Scientist: The target is a membrane protein from Bacillaceae, possibly just one domain: MNYHEIKQTLEEKKHHLVDKLKDPNLLSEQKIEIQNAIDNYEYIIELTEMNHYKRGTLIEGASDNE

The starting binder is a nanobody: EVQLLESGGGEVQPGGSLRLSCAASGFTLDLFFMSWYRQAPGKQREWVSTIYTEGITRYAESVKGRFTISRDNAKNTLYLQMSSLRAEDTAVYYCAKPVGIVRRRGRRGPSGMYWGQGTLVTVKP

Computed backbone of the complex, before any changes:
């Protein structure tokens, strides 16, 4: 997939999770899990943008999990 | 309640293959990036591979072309397919899940990782 397709897919998945947060019947534990997943997608979108536009240094072979 | 259980390690001859599994519970594996790490005797734990999403994967140079990270969302399981194994691949292998995402100096990054207990891979000399 090219950059635009990857980013569009990530944004769609994130928006689906944001919509799930609007459910008034969610338990506190469910809200936390959904918010953590949203944060994860925002991180991946940021990495994808930085890599595409070369706006920062990505260390190849290094994980961004630190 | 997050739990990660690695399996599939064992002894293998040089040039052999193994597939490691990491059974995840307490979260939906598909929603998070997941990583493999390894620790050889007397060495620091080193990064091996990460799967992000939508087929985005990254590998350490030492394993590129030999290892393949994947996952099965229906089984909530992460995999590491290892081939062309060498003596230097001998290590305890760990899977890892991010605890959360924090901003440090304006950049996002994981605040920490949940770790499994590891599975031992031994490649005979």
């Amino acid at each position: 997939m090219n950059y635009h397709e990857i980013k569009q897919t990530l944004e769609e998945k994130k928006h689906h999770l944001v919509d799930k947060l609007k459910d008034p019947n969610l338990l506190s534990e469910q809200k936390i899990e959904i918010q953590n997943a949203i944060d994860n997608y925002e991180y991946i979108i940021e990495l994808t943008e930085m890599n595409h536009y070369k706006r920062g240094t990505l260390i190849e072979g290094a994980s961004d999990n630190e | 309640e997050v739990q990660l259980l690695e399996s599939g390690g064992g002894e293998v001859q040089p040039g052999g293959s193994l597939r490691l599994s990491c059974a995840a519970s307490g979260f939906t594996l598909d929603l998070f990036f997941m990583s493999w790490y390894r620790q050889a005797p007397g060495k620091q734990r080193e990064w091996v591979s990460t799967i992000y999403t939508e087929g985005i994967t990254r590998y350490a140079e030492s394993v590129k072309g030999r290892f393949t990270i994947s996952r099965d969302n229906a089984k909530n399981t992460l995999y590491l397919q290892m081939s062309s194994l060498r003596a230097e691949d001998t290590a305890v292998y760990y899977c890892a899940k991010p605890v959360g995402i924090v901003r440090r100096r304006g950049r996002r990054g994981p605040s920490g990782m949940y770790w499994g207990q590891g599975t031992l891979v031994t490649v005979k000399p």

Where do they meet?

Colleague: On a helical surface. Numbering each chain sequentially, the binder's CDR1 loop lies against target Asn36, Ala37, Asn40 and Tyr43. CDR2 covers target Thr9, Leu10, Ile44 and Leu47, while CDR3 reaches Tyr43, Met50 and the acidic Asp39, Glu42 and Glu46. All structures and outcomes here are predictions, untested by experiment.

Scientist: What does the first step, R104N in CDR3, do?

Colleague: The modelled interaction stays about the same. Neither arginine nor asparagine keeps steady contact with the target, and the starting design is retained.

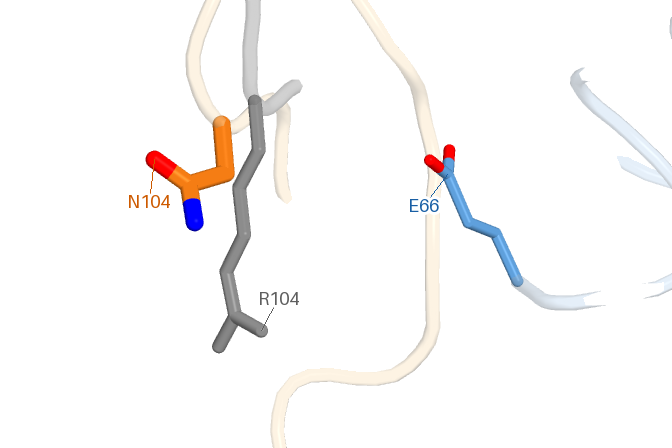
R104N near target Glu66, with the old side chain gray, the new one orange and the target blue. Throughout, dashed lines are the polar contacts of just the one model drawn; the text goes by what most predictions agree on, which may be fewer bonds.

Scientist: And R108L, in the same loop?

Colleague: The modelled interaction gets stronger, making this the best design so far. Like arginine, leucine rests against target Glu42, Tyr43 and Glu46, with a backbone hydrogen bond to Glu46. Arginine's salt bridges to both glutamates go, but binder Arg103 now pairs with Glu46, which may offset that loss.

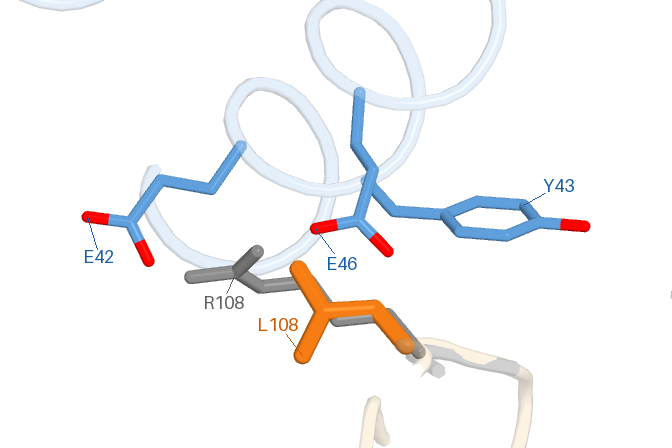
R108L beside target Glu42, Tyr43 and Glu46.

Scientist: What about adding D30G/F33T/R58Q, across CDR1 and CDR2?

Colleague: Predicted binding becomes much stronger, and all three carry forward. Binder Thr33 gives up phenylalanine's packing against target Tyr43, but its small polar side chain adds a hydrogen bond to Asn40 alongside the backbone one. Binder positions 30 and 58 lose only glancing contacts. The nanobody also shifts, bringing its Leu31 and Phe32 against target Glu33, and its Ile56 against target Leu10. No single mutation can take the credit.

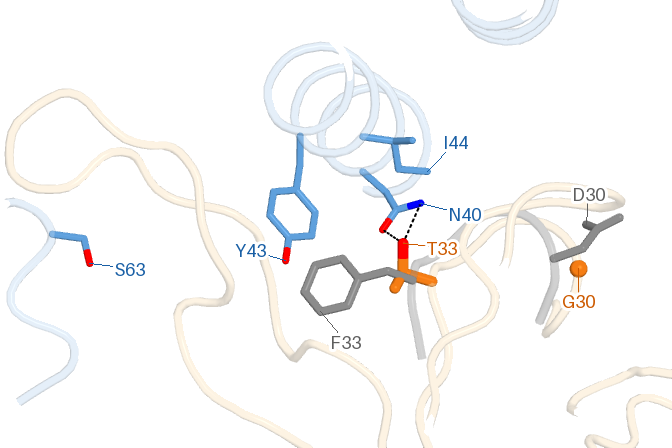
F33T and D30G with target Asn40, Tyr43, Ile44 and Ser63.

Scientist: How does L108I compare with that design?

Colleague: It makes the modelled interaction far weaker, with no reliable placement on the target. Isoleucine is as hydrophobic as leucine but branches nearer the backbone, so shape probably matters against target Glu42, Tyr43 and Glu46.

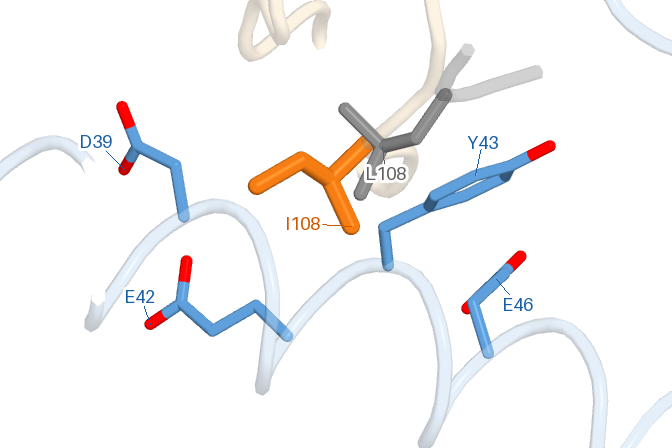
L108I with target Asp39, Glu42, Tyr43 and Glu46.

Scientist: And next door, R107N?

Colleague: The predicted interaction weakens sharply. Binder Arg107 lies against target Met50 and Ser63, which asparagine may be too short to reach, though the variant's position is too uncertain to tell.

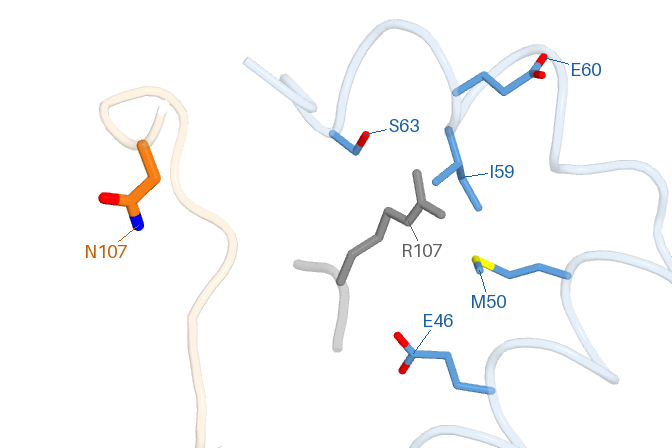
R107N overlaid on the earlier pose, near target Met50 and Ser63.

Scientist: What happens with T33S/Q58R/R105N, one mutation in each loop?

Colleague: Modelled binding is much weaker, and no dependable arrangement emerges. Serine keeps a hydroxyl for target Asn40 but lacks threonine's methyl group, which might help orient it. Binder Gln58 has no steady contact to lose, and Arg105 only grazes target Asp64. Their effects cannot be separated.

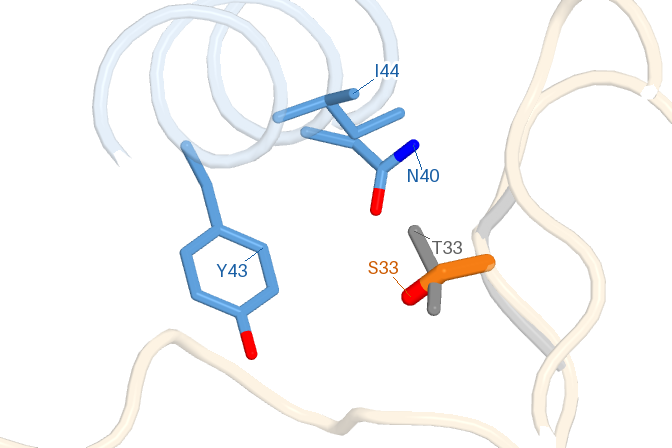
T33S overlaid on the earlier pose, with target Asn40, Tyr43 and Ile44.

Scientist: Suppose CDR3 takes V102I/L108R/G109V?

Colleague: That greatly weakens the modelled interaction and leaves the complex uncertain. It undoes the favorable Leu108 mutation, and replacing binder Gly109 beside target Tyr43 may restrict the loop. The change at binder Val102 could contribute too.

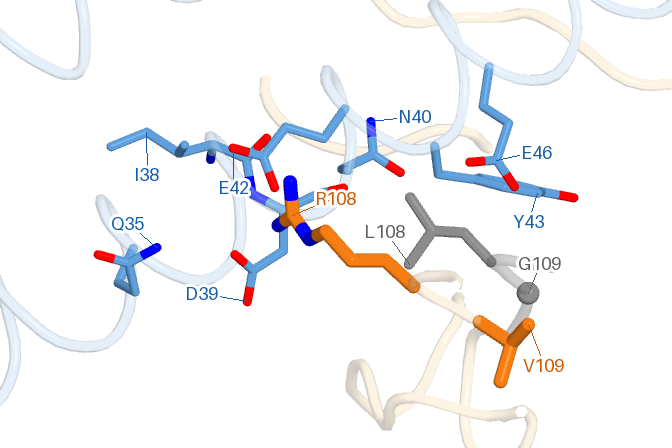
L108R and G109V overlaid on the earlier pose, near target Asp39, Glu42, Tyr43 and Glu46.

Scientist: What of T33Q/T53V/R103K?

Colleague: The computed interaction is far weaker, without a trustworthy pose. Each mutation alters a polar contact. Glutamine lengthens the side chain facing target Asn40, valine removes the hydroxyl bonded to target Tyr41, and lysine reshapes the charged partner of target Glu46. Any could be responsible.

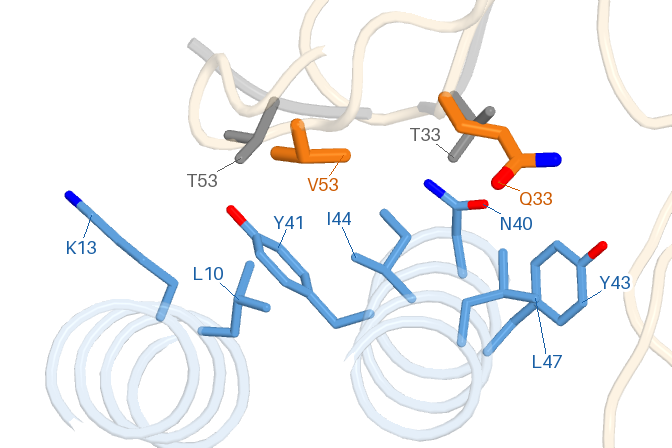
T33Q and T53V with target Leu10, Asn40, Tyr41 and Ile44.

Scientist: How does G55I in CDR2 fare?

Colleague: It strengthens the modelled interaction and joins the best design so far. Where glycine has no lasting contact, isoleucine meets target Met1, plausibly a useful hydrophobic pairing. Elsewhere, binder Leu31 leaves target Glu33 and gains a backbone hydrogen bond to Asn40, while binder Arg107 comes close to the similarly charged target Lys54.

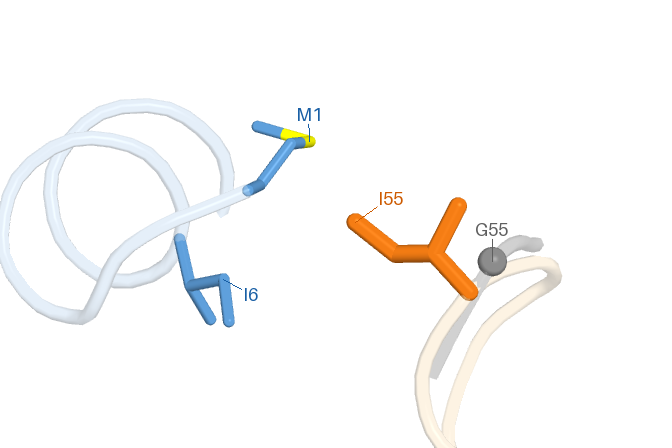
G55I beside target Met1 and Ile6.

Scientist: From there, what does L31I/F32Q/T33Y do in CDR1?

Colleague: Predicted binding gets much weaker, and the nanobody cannot be placed with confidence. The ring of binder Phe32, which spans target Glu33, Asn36, Ala37 and Asn40, is removed, and both neighbors change shape. Lost packing and crowding around target Asn40 are both plausible causes.

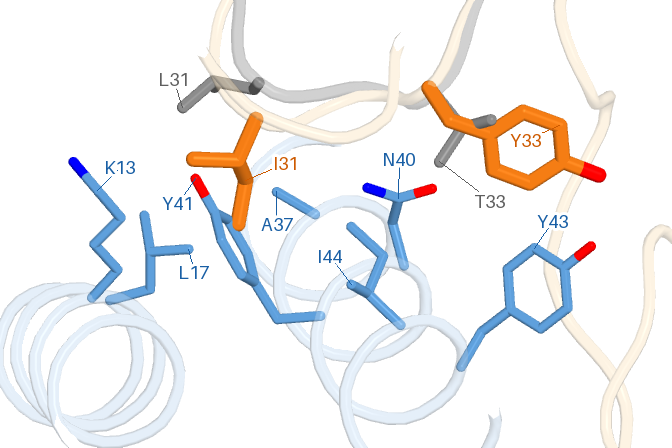
L31I and T33Y overlaid on the earlier pose, near target Ala37, Asn40 and Tyr43.

Scientist: And V102G alone?

Colleague: A far weaker modelled interaction results. Neither residue steadily touches the target, so direct contacts don't explain it. The pose shifts, moving binder Arg107 away from target Lys54; perhaps valine supports a CDR3 shape that flexible glycine cannot hold.

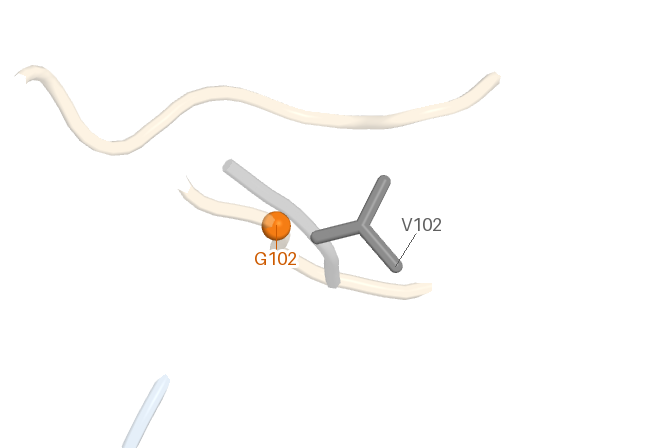
V102G, with no target residue close enough to draw.

Scientist: What if it comes within M34V/V102G/R105G?

Colleague: Again the modelled interaction is much weaker. None of these positions holds a target contact, yet the binder moves. Its Leu31 and Phe32 lose their hold on target Asn40, and Leu31 leaves Ala37. New contacts with target Glu33, Thr9 and, through CDR3, Asn40 apparently don't compensate. V102G alone might account for the decline.

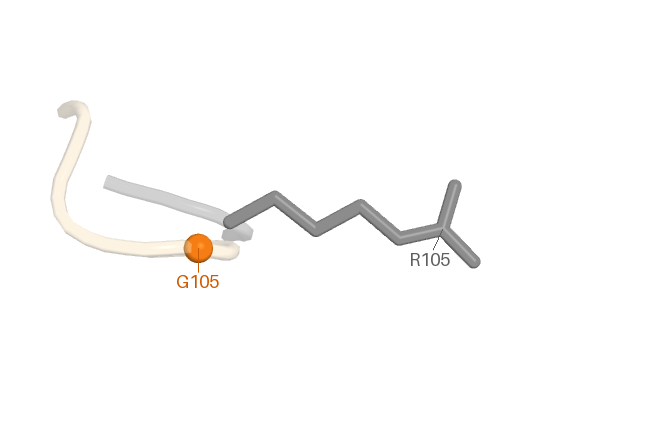
R105G, with no target residue within drawing range.

Scientist: Back in CDR1, what about L31F?

Colleague: The predicted interaction gets weaker. Phenylalanine keeps the contacts with target Ala37 and Asn40 and also reaches Leu17 and Glu33, but binder Ile56 comes off target Leu10. Extra bulk here may disturb how CDR2 sits.

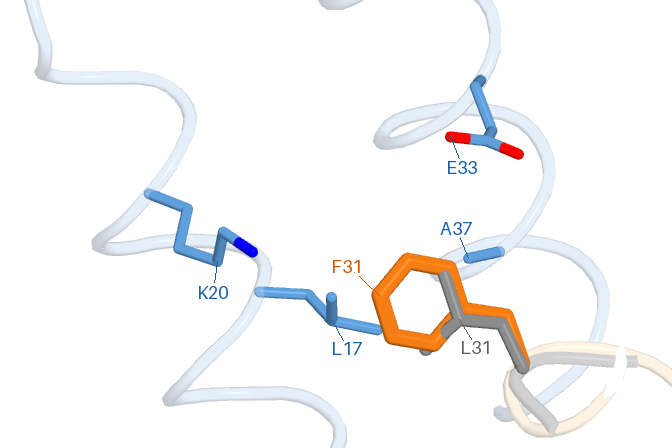
L31F among target Leu17, Lys20, Glu33 and Ala37.

Scientist: And the step F32Q/T33Q/I101W?

Colleague: Modelled binding weakens. Binder Trp101 adds contacts with target Asn36 and Asn40, and binder Gln33 keeps the Asn40 hydrogen bonds while reaching Tyr43. However, binder Gln32 only skims the surface phenylalanine covers, Leu31 loses its bond to target Asn40, and Leu108 stops packing against target Glu46. Those losses seem to outweigh the gains.

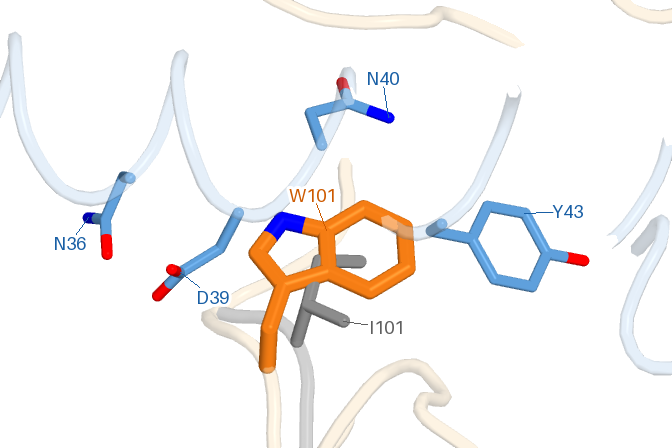
I101W with target Asn36, Asp39, Asn40 and Tyr43.

Scientist: What does T28H do in CDR1?

Colleague: It leaves the modelled interaction essentially unchanged, so Thr28 stays. Histidine preserves the backbone and side-chain hydrogen bonds to target Glu33 and leans against it, as binder Leu31 now does. Binder Trp47 and Gln58 also reach target Gly61 and Ile59, without evident benefit.

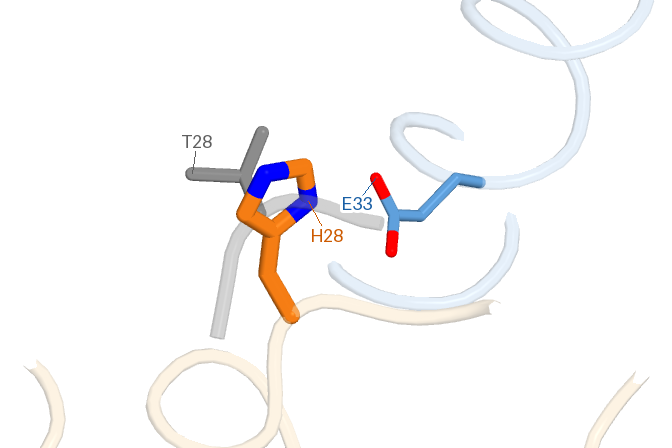
T28H beside target Glu33.

Scientist: How about L31Y/F32D/L108F?

Colleague: The computed interaction becomes far weaker, with no convincing pose. Aspartate would replace a ring with a negative charge near target Glu33, and the larger rings at binder positions 31 and 108 may fit poorly. Which matters most is unresolved.

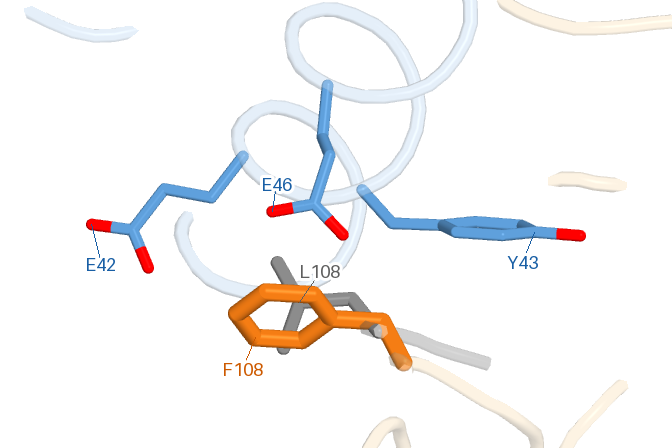
L108F overlaid on the earlier pose, with target Glu42, Tyr43 and Glu46.

Scientist: Which design is best overall?

Colleague: The one carrying D30G/F33T/G55I/R58Q/R108L, with a confidently modelled interface and much stronger predicted binding than the start: EVQLLESGGGEVQPGGSLRLSCAASGFTLGLFTMSWYRQAPGKQREWVSTIYTEIITQYAESVKGRFTISRDNAKNTLYLQMSSLRAEDTAVYYCAKPVGIVRRRGRLGPSGMYWGQGTLVTVKP

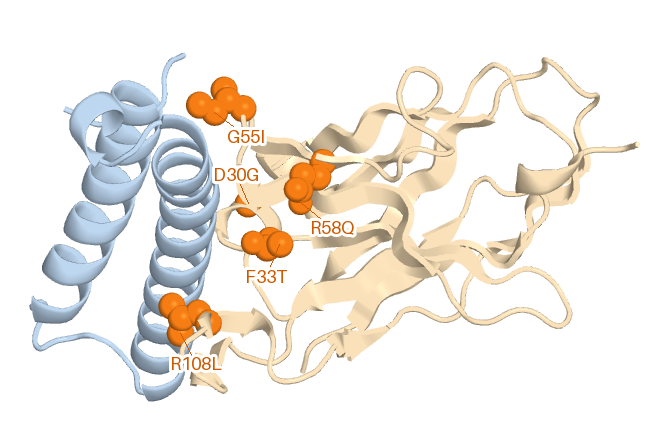
The final complex, with the target pale blue, the binder pale orange and side chains that differ from the start as orange spheres.

Scientist: So what does this target want from a binder?

Colleague: The predictions favor well-fitted hydrophobic side chains around a few polar anchors. In CDR1, that means Leu31 and aromatic Phe32 over target Ala37, small polar Thr33 bonding to target Asn40, and threonine or histidine at 28 bonding to target Glu33. In CDR2, Tyr52 covers target Ile44 and Leu47, while Ile55 and Ile56 meet target Met1 and Leu10. In CDR3, Ile101, Leu108 and Pro110 gather around target Tyr43, positive Arg103 pairs with target Glu46, and long Arg107 reaches target Met50.

On the binder, the predictions disfavor isoleucine at 108, asparagine at 107, phenylalanine at 31 and glycine at 102, even though that last position makes no steady contact. Replacing Phe32 also looks risky, although it only ever changes alongside other residues. Extra contacts alone do not ensure stronger predicted binding, especially when they cost existing ones.